# Nanobody design against UPF0339 protein ACIAD0721

The target is ACIAD0721, a small protein of the UPF0339 family. The nanobody's site on it consists mostly of strands and loops, with a short stretch of helix, and mixes hydrophobic side chains with charged ones.

Target sequence: MSGWYEISQAKDGQYRFVLKAGNGEIILTSELYKAKASAENGIASVQKNSSDDARYERLVAKNDKPYFNLKAANHQVIGTSQFYASEQSRDKGIESVKNNGTTATVKDLTG

Starting nanobody: EVQLVESGGGLVQAGGSLRLSCVASGIDIEDEMIAWYRQPPGNERDWVATIWFEVLDYADSVKGRFTVSRDNAKNTLYLQMNSLEPEDTATYYCWDFFSKIWGQGTLVTVSS

Folding the sequences together gives this model.
């Protein structure tokens, strides 16, 4: 039922994590990191910040699609959502990240 | 510029099959994290499936009926849809997580 993080390595050797809801849907994605430890620190930051509504930045993309960022206390973006079809869907995405982001479960797909 | 173009939608009777294509340009599809979503008429987009390297995830509603595959030489992602039901009627989109691009969508209508 609870979600999990997956950390993986891109073809160029950089690292990324995603947060998945319990059904497997990706609900938050990180940027690329040069070091695995940086991606792991990013996961820890999402775990710490995801339950706090004040950390969510609600945005509208260039094509008028709503999305959100999750930010750390220092205002750095630590994860970004997909572009949603509506504000209602974006807000449901925020609630999903709040519900799943505190999970301790991390699957390491680097290899 | 990154672009995703879906095709293969159409009218099909319940129990039938369709194969959708998502052709990518500006990225190498083998390096991308891509999902299929669908939007039934009058409803929100629903997640269908995600592919990342060899990891595949499917929504429960399509598991066992839908299969995602790639042809890296053609830079194309496929969604093979079998045992179609009227509830599968929707516009189907592909979404690339890294480039943050939606395709334009392809309409699938399943008649009873």
């Amino acid at each position: 039922m609870s979600g999990w993080y997956e950390i993986s390595q891109a073809k160029d050797g950089q690292y990324r994590f995603v947060l998945k809801a319990g059904n497997g849907e990706i609900i938050l994605t990180s940027e690329l990191y040069k070091a695995k430890a940086s991606a792991e620190n990013g996961i820890a930051s999402v775990q710490k910040n995801s339950s706090d509504d004040a950390r969510y930045e609600r945005l509208v993309a260039k094509n008028d699609k709503p999305y959100f960022n999750l930010k750390a206390a220092n205002h750095q973006v630590i994860g970004t959502s997909q572009f949603y079809a509506s504000e209602q869907s974006r807000d449901k995405g925020i609630e999903s990240v709040k519900n799943n982001g505190t999970t301790a479960t991390v699957k390491d797909l680097t290899g | 510029e990154v672009q995703l173009v879906e095709s293969g939608g159409g009218l099909v009777q319940a129990g039938g099959s369709l194969r959708l294509s998502c052709v990518a340009s500006g990225i190498d599809i083998e390096d991308e994290m891509i999902a299929w979503y669908r939007q039934p008429p009058g409803n929100e987009r629903d997640w269908v499936a995600t592919i990342w390297f060899e990891v595949l995830d499917y929504a429960d509603s399509v598991k066992g009926r839908f299969t995602v595959s790639r042809d890296n030489a053609k830079n194309t992602l496929y969604l093979q849809m079998n045992s179609l039901e009227p509830e599968d009627t929707a516009t189907y989109y592909c979404w690339d997580f890294f480039s943050k691009i939606w395709g334009q969508g392809t309409l699938v209508t399943v008649s009873s």

All structures here are computed models, and the binding outcomes drawn from them are predictions, not measurements. Residues are numbered sequentially along each chain, without an antibody numbering scheme.

In the starting model, the binder's CDR1 and CDR2 meet target S8, K11, V18, K20 and I26, while CDR3 covers target R16, I26, T29, T80, Q82 and F83. The binder's framework also takes part, through residues including Y37, E44, W47 and W102. Each candidate is made from the current lead, the best design so far, and compared with it.

## 1. F53D

In the presence of F53D, predicted binding to the target appears enhanced. Binder F53, in CDR2, only grazes target Q9, and the aspartate that replaces it has no lasting target contact. No new interaction accounts for the gain, though a largely unengaged position may suit a polar side chain better than an aromatic ring. F53D is carried forward as the current lead.

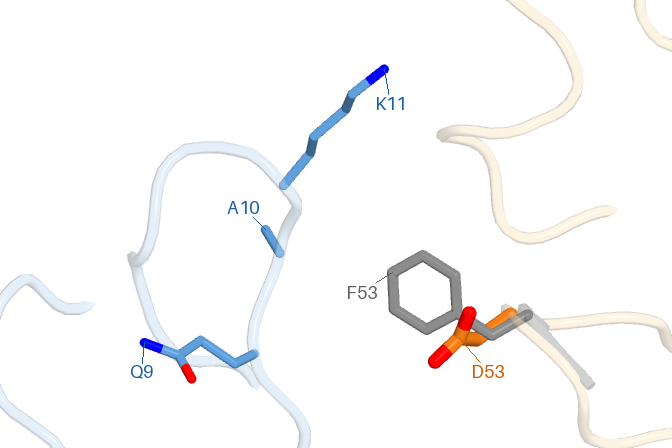
Binder mutation F53D beside target Q9, A10 and K11, with the old side chain in gray, the new one in orange and the target's residues in blue. Only one of the repeated predictions is pictured each time, with dashes for its possible hydrogen bonds; the text goes by what most predictions agree on, which may be fewer bonds.

## 2. F97L

Introduced into the binder, F97L gives a predicted affinity that is severely compromised. In the current lead, this CDR3 phenylalanine rests against target I26 and T29. With leucine, the nanobody cannot be placed reliably on the target. Both residues are hydrophobic, so the patch may need the reach and flat face of a ring. The lead keeps F97.

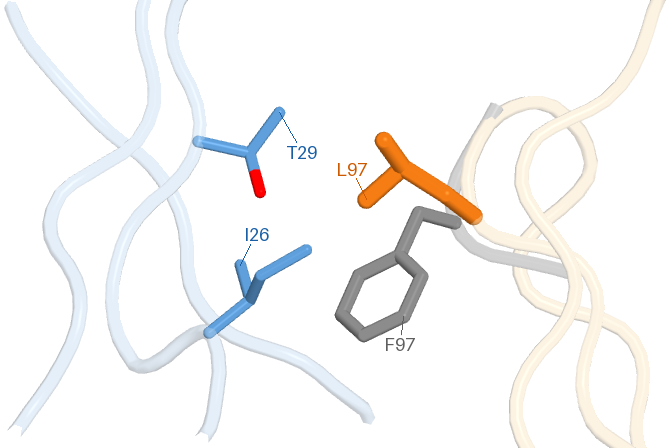
Binder mutation F97L with target I26 and T29.

## 3. D57T

The predicted binding outcome for D57T, with the current lead as the point of comparison, is a large loss. Binder D57, in CDR2, forms a salt bridge with target K20 while lying near the like charge of target E6. The threonine variant yields no dependable model of the complex. A neutral side chain gives up both the attraction and the repulsion, and the result suggests that the attraction matters more. D57 stays.

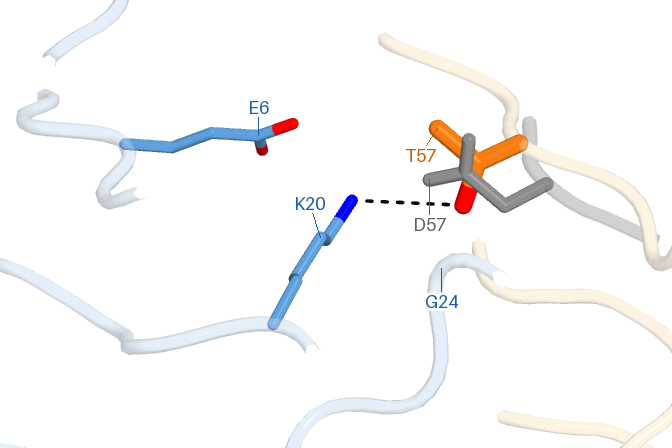
Binder mutation D57T with target E6, K20 and G24.

## 4. F97G/F98D

Think of F97G/F98D as a major downgrade to predicted binding. These adjacent CDR3 rings have different partners: binder F97 lies on target I26 and T29, and binder F98 on target R16. An aspartate could in principle pair with that arginine, but the variant has no convincing bound arrangement. Losing so much aromatic surface is a plausible cause, although the effects of the two mutations cannot be separated. Neither is kept.

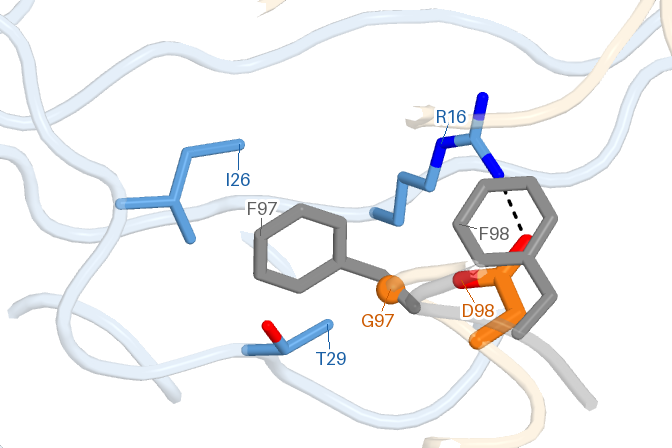
Binder mutations F97G/F98D with target R16, I26 and T29.

## 5. M33I/D57T

M33I/D57T, compared with the current lead, is predicted to reduce affinity sharply. Binder M33, in CDR1, sits against target V18 and I26, and binder D57 pairs with target K20. The double mutant's placement is too uncertain to read new contacts from. D57T alone causes a large loss in candidate 3, so it could explain this result without any contribution from M33I. The lead is unchanged.

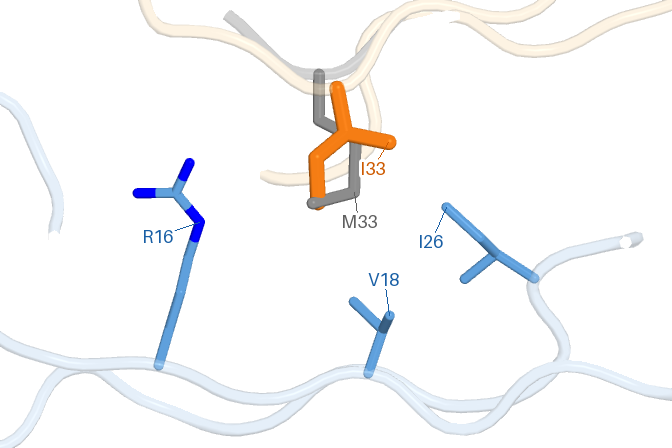
Binder mutation M33I with target R16, V18 and I26.

## 6. K100R

In the K100R variant, the modelled interaction with the target is preserved at about the same strength. Binder K100, in CDR3, lies along target T80 and F83. Arginine keeps the F83 contact and hydrogen bonds to target T80 and the backbone of target S81.

Elsewhere, binder Y37 stops packing against target Q82, and binder F97 against target T29. These losses may offset the new hydrogen bonds, which is why a mutation is best judged across the whole interface. The lead retains lysine.

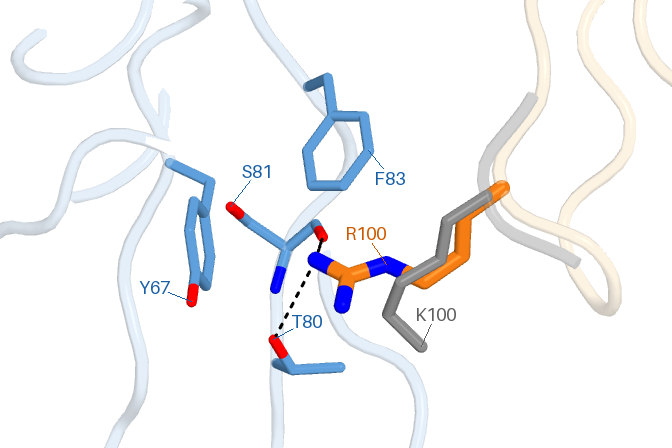
Binder mutation K100R with target Y67, T80, S81 and F83.

## 7. K100V

With K100V present, computed binding appears greatly diminished. The lysine's long aliphatic stem reaches target T80 and F83, whereas the valine variant settles into no reliable position. Valine is short, branched and uncharged, so lost reach, lost charge or an altered CDR3 shape could each be responsible. The mutation is dropped.

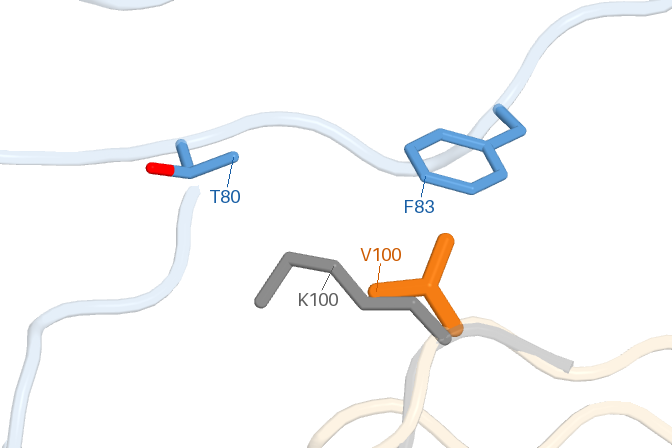
Binder mutation K100V, laid onto the earlier design's pose, with target T80 and F83.

## 8. W95G

Introducing W95G leaves predicted affinity roughly conserved. Binder W95, in CDR3, covers target Q82 and F83, while glycine makes no persistent contact and the nanobody shifts on the target.

In the shifted model, binder E30 takes over from binder D31 against target K11. Binder M33 trades target V18 for T29, binder W52 gains target I26, and binder W47 loses target N23. This rearrangement may compensate for the missing ring, so the result does not show that the tryptophan is idle. The lead keeps W95.

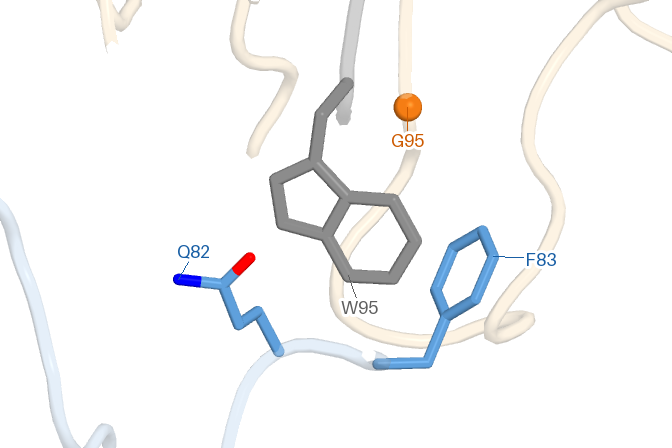
Binder mutation W95G with target Q82 and F83.

## 9. V55W

For V55W, the computed binding outcome against the current lead is a heavy loss. Binder V55, in CDR2, only brushes target K20 and L109. Tryptophan does pack against L109, and binder W52 gains target A10, but packing is lost between binder D31 and target K11 and between binder Y37 and target Q82.

The bulky ring may disturb how the nanobody sits. However, each of those contacts also disappears in an earlier neutral candidate, so they do not readily explain a loss this large. V55W is not kept.

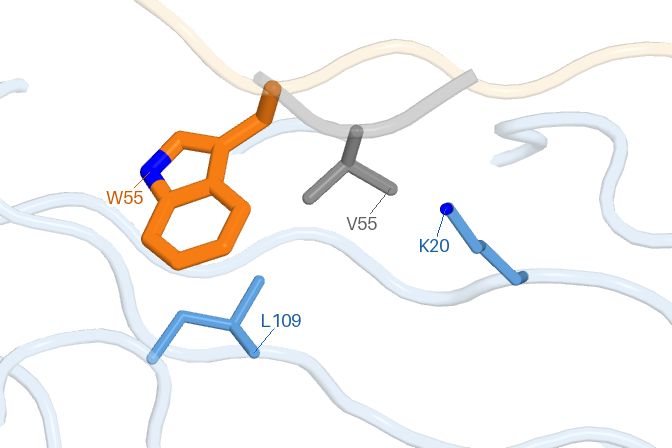
Binder mutation V55W with target K20 and L109.

## 10. M33I

Think of M33I, on its own, as an upgrade to predicted binding. The CDR1 methionine packs against target V18 and I26, whereas isoleucine only skims them, and a hydrogen bond from binder W52 to target S8 is lost. The contacts therefore do not explain the gain. One possibility is that the less flexible, beta-branched side chain steadies the binder locally.

This result also points to D57T as the damaging part of candidate 5. The current lead becomes M33I/F53D.

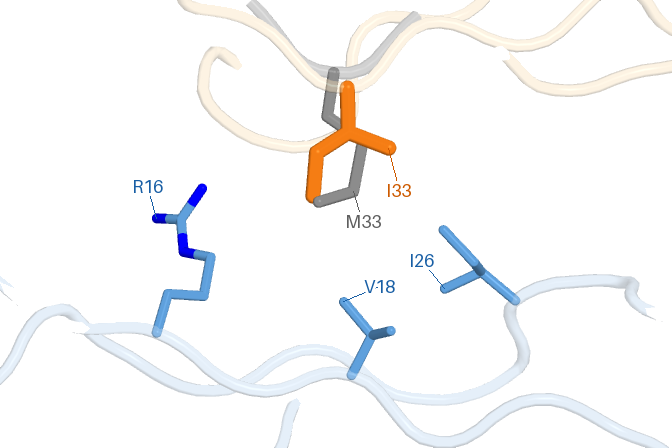
Binder mutation M33I beside target R16, V18 and I26.

## 11. Y58W

Relative to the current lead, Y58W is predicted to reduce affinity greatly. Binder Y58, in CDR2, has only a glancing contact with target N23, yet the tryptophan variant gives no trustworthy complex. So slight a contact says little about the cause, and the larger ring may instead fit poorly among the binder's own residues. Y58 stays.

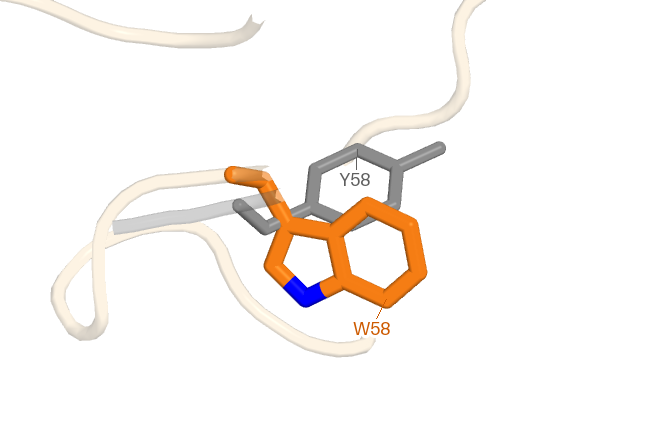
Binder mutation Y58W, with no target residue close enough to be drawn.

## 12. K100L

In the K100L variant, the predicted interaction is much weakened. Binder K100 rests on target F83 in the current lead, and with leucine no clear binding mode emerges. Leucine would ordinarily be a reasonable partner for a phenylalanine ring. Together with K100V, this suggests that hydrophobicity cannot replace lysine's length, flexibility or charged tip at this CDR3 position. The lead is unchanged.

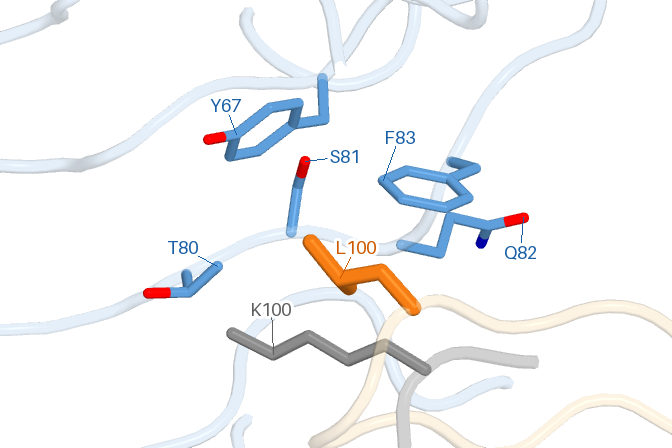
Binder mutation K100L with target Y67, T80, S81, Q82 and F83.

## 13. K100R

In the presence of K100R, now on the M33I/F53D lead, predicted binding appears sharply diminished. Lysine contacts target F83, but this time the arginine variant cannot be positioned with confidence.

The same mutation is neutral in candidate 6, which differs only at binder position 33. Tolerance of arginine may depend on the rest of the binder, or the difference may reflect uncertainty in the prediction. The contacts do not settle which, and K100 stays.

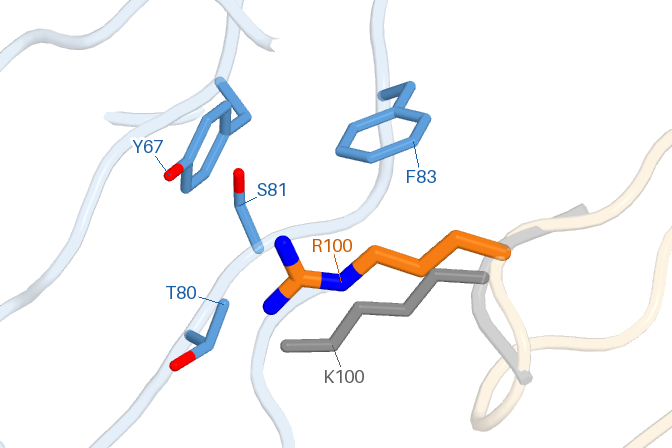
Binder mutation K100R beside target Y67, T80, S81 and F83.

## 14. D31G/F97G

Introduced together, D31G/F97G give a computed affinity that is badly compromised. Binder D31, in CDR1, packs against target K11 and forms a salt bridge with it, and glycine holds neither contact. In CDR3, G97 just grazes target T29, where the ring had covered both I26 and T29.

Binder D28 picks up a salt bridge to target K11 and binder V55 gains target L109, while binder W95 loses target F83. The outcome fits a need for a ring at position 97, but either mutation could contribute. Neither is carried forward.

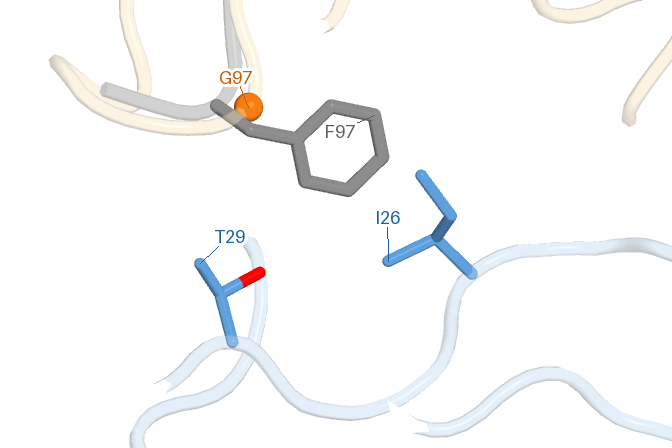
Binder mutation F97G with target I26 and T29.

## 15. D31Y

The predicted binding outcome for D31Y, set against the current lead, is a large loss. Tyrosine still packs against target K11, and its backbone hydrogen bonds to target R16, but it cannot form the aspartate's salt bridge. Binder D28 again pairs with target K11 instead.

Both candidates that remove D31 fare poorly despite this replacement pairing, which suggests that a small acidic residue suits this spot in CDR1. The lead keeps D31.

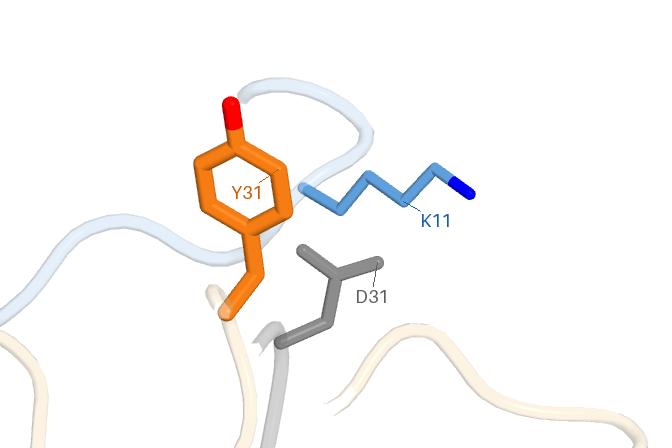
Binder mutation D31Y with target K11.

## 16. W52L/F97Y

Think of W52L/F97Y as an upgrade to modelled binding. In CDR2, binder W52 spreads across target E6, S8, V18 and L109, while leucine contacts only V18. In CDR3, tyrosine keeps the phenylalanine's packing against target I26 and T29, consistent with that patch favoring a ring.

Binder I33 gains target R16, and binder T50 gains target I26. Binder E44 adds a hydrogen bond to target S86 and loses its salt bridge with target K92. The smaller leucine may let neighboring residues settle closer, but neither mutation is tested alone, so neither can take the credit. Both join the current lead.

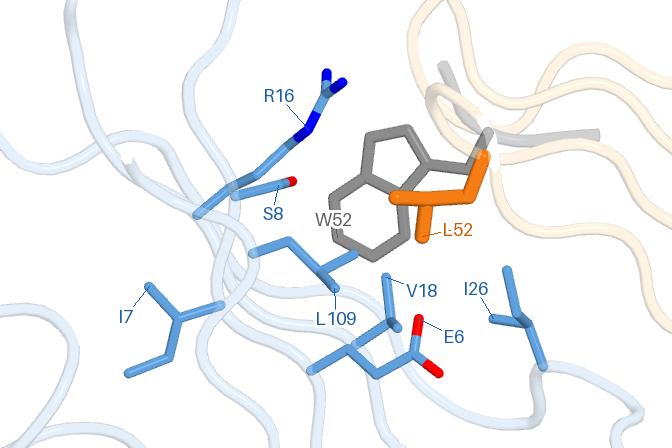
Binder mutation W52L with target residues including E6, S8, V18 and L109.

## 17. V55E

V55E, compared with the current lead, is predicted to enhance affinity for the target. The CDR2 valine leans on target L109, whereas glutamate forms salt bridges with target K20 and K107. It also comes near the like charge of target E6, and binder T50 loses its packing against target I26.

As at binder D57, attraction to lysine seems to outweigh the nearby repulsion. Alongside V55W, this suggests that position 55 benefits from complementary charge more than from bulk. V55E is carried forward.

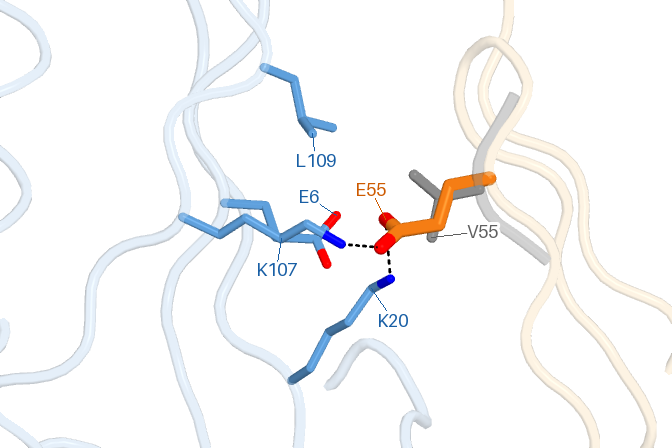
Binder mutation V55E with target E6, K20, K107 and L109.

## The final design and what the target favors

The best design overall is candidate 17, which carries M33I/W52L/F53D/V55E/F97Y. It is predicted to bind far better than the starting nanobody, and its interface is modelled with confidence.

Final nanobody: EVQLVESGGGLVQAGGSLRLSCVASGIDIEDEIIAWYRQPPGNERDWVATILDEELDYADSVKGRFTVSRDNAKNTLYLQMNSLEPEDTATYYCWDYFSKIWGQGTLVTVSS

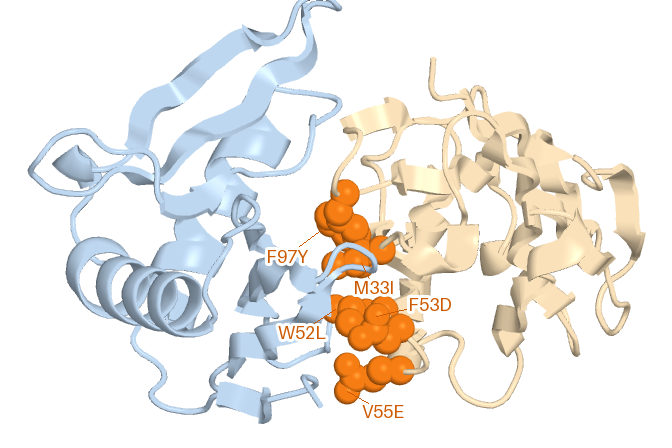
The whole final complex, with the target in pale blue, the binder in pale orange and the side chains that differ from the start as orange spheres.

The predictions favor acidic binder residues facing the target's lysines: D31 at target K11, D57 at target K20, and E55 at target K20 and K107. They also favor an aromatic ring at binder position 97, over target I26 and T29, and lysine at binder position 100, against target F83. Medium-sized aliphatic residues suit binder positions 33 and 52, beside target R16 and V18, though L52 is supported only in combination with Y97. Aspartate is preferred to phenylalanine at binder position 53, without a direct contact.

The binder's framework supplies much of the remaining interface. Y37 hydrogen bonds to target E25 and Q82, and E44 to target S86 and S89. Binder W47 covers the target's N23 to E25 loop, and binder W102 meets target K65 and the F83 backbone. These positions are never mutated, so their preferences are untested. Binder W95 also covers target Q82 and F83, although a shifted model tolerates its removal.

In the binder, the predictions argue against neutralizing D31 or D57, removing the ring at 97, and placing tryptophan at 55 or 58. At position 100 they disfavor valine and leucine, and arginine is at best neutral.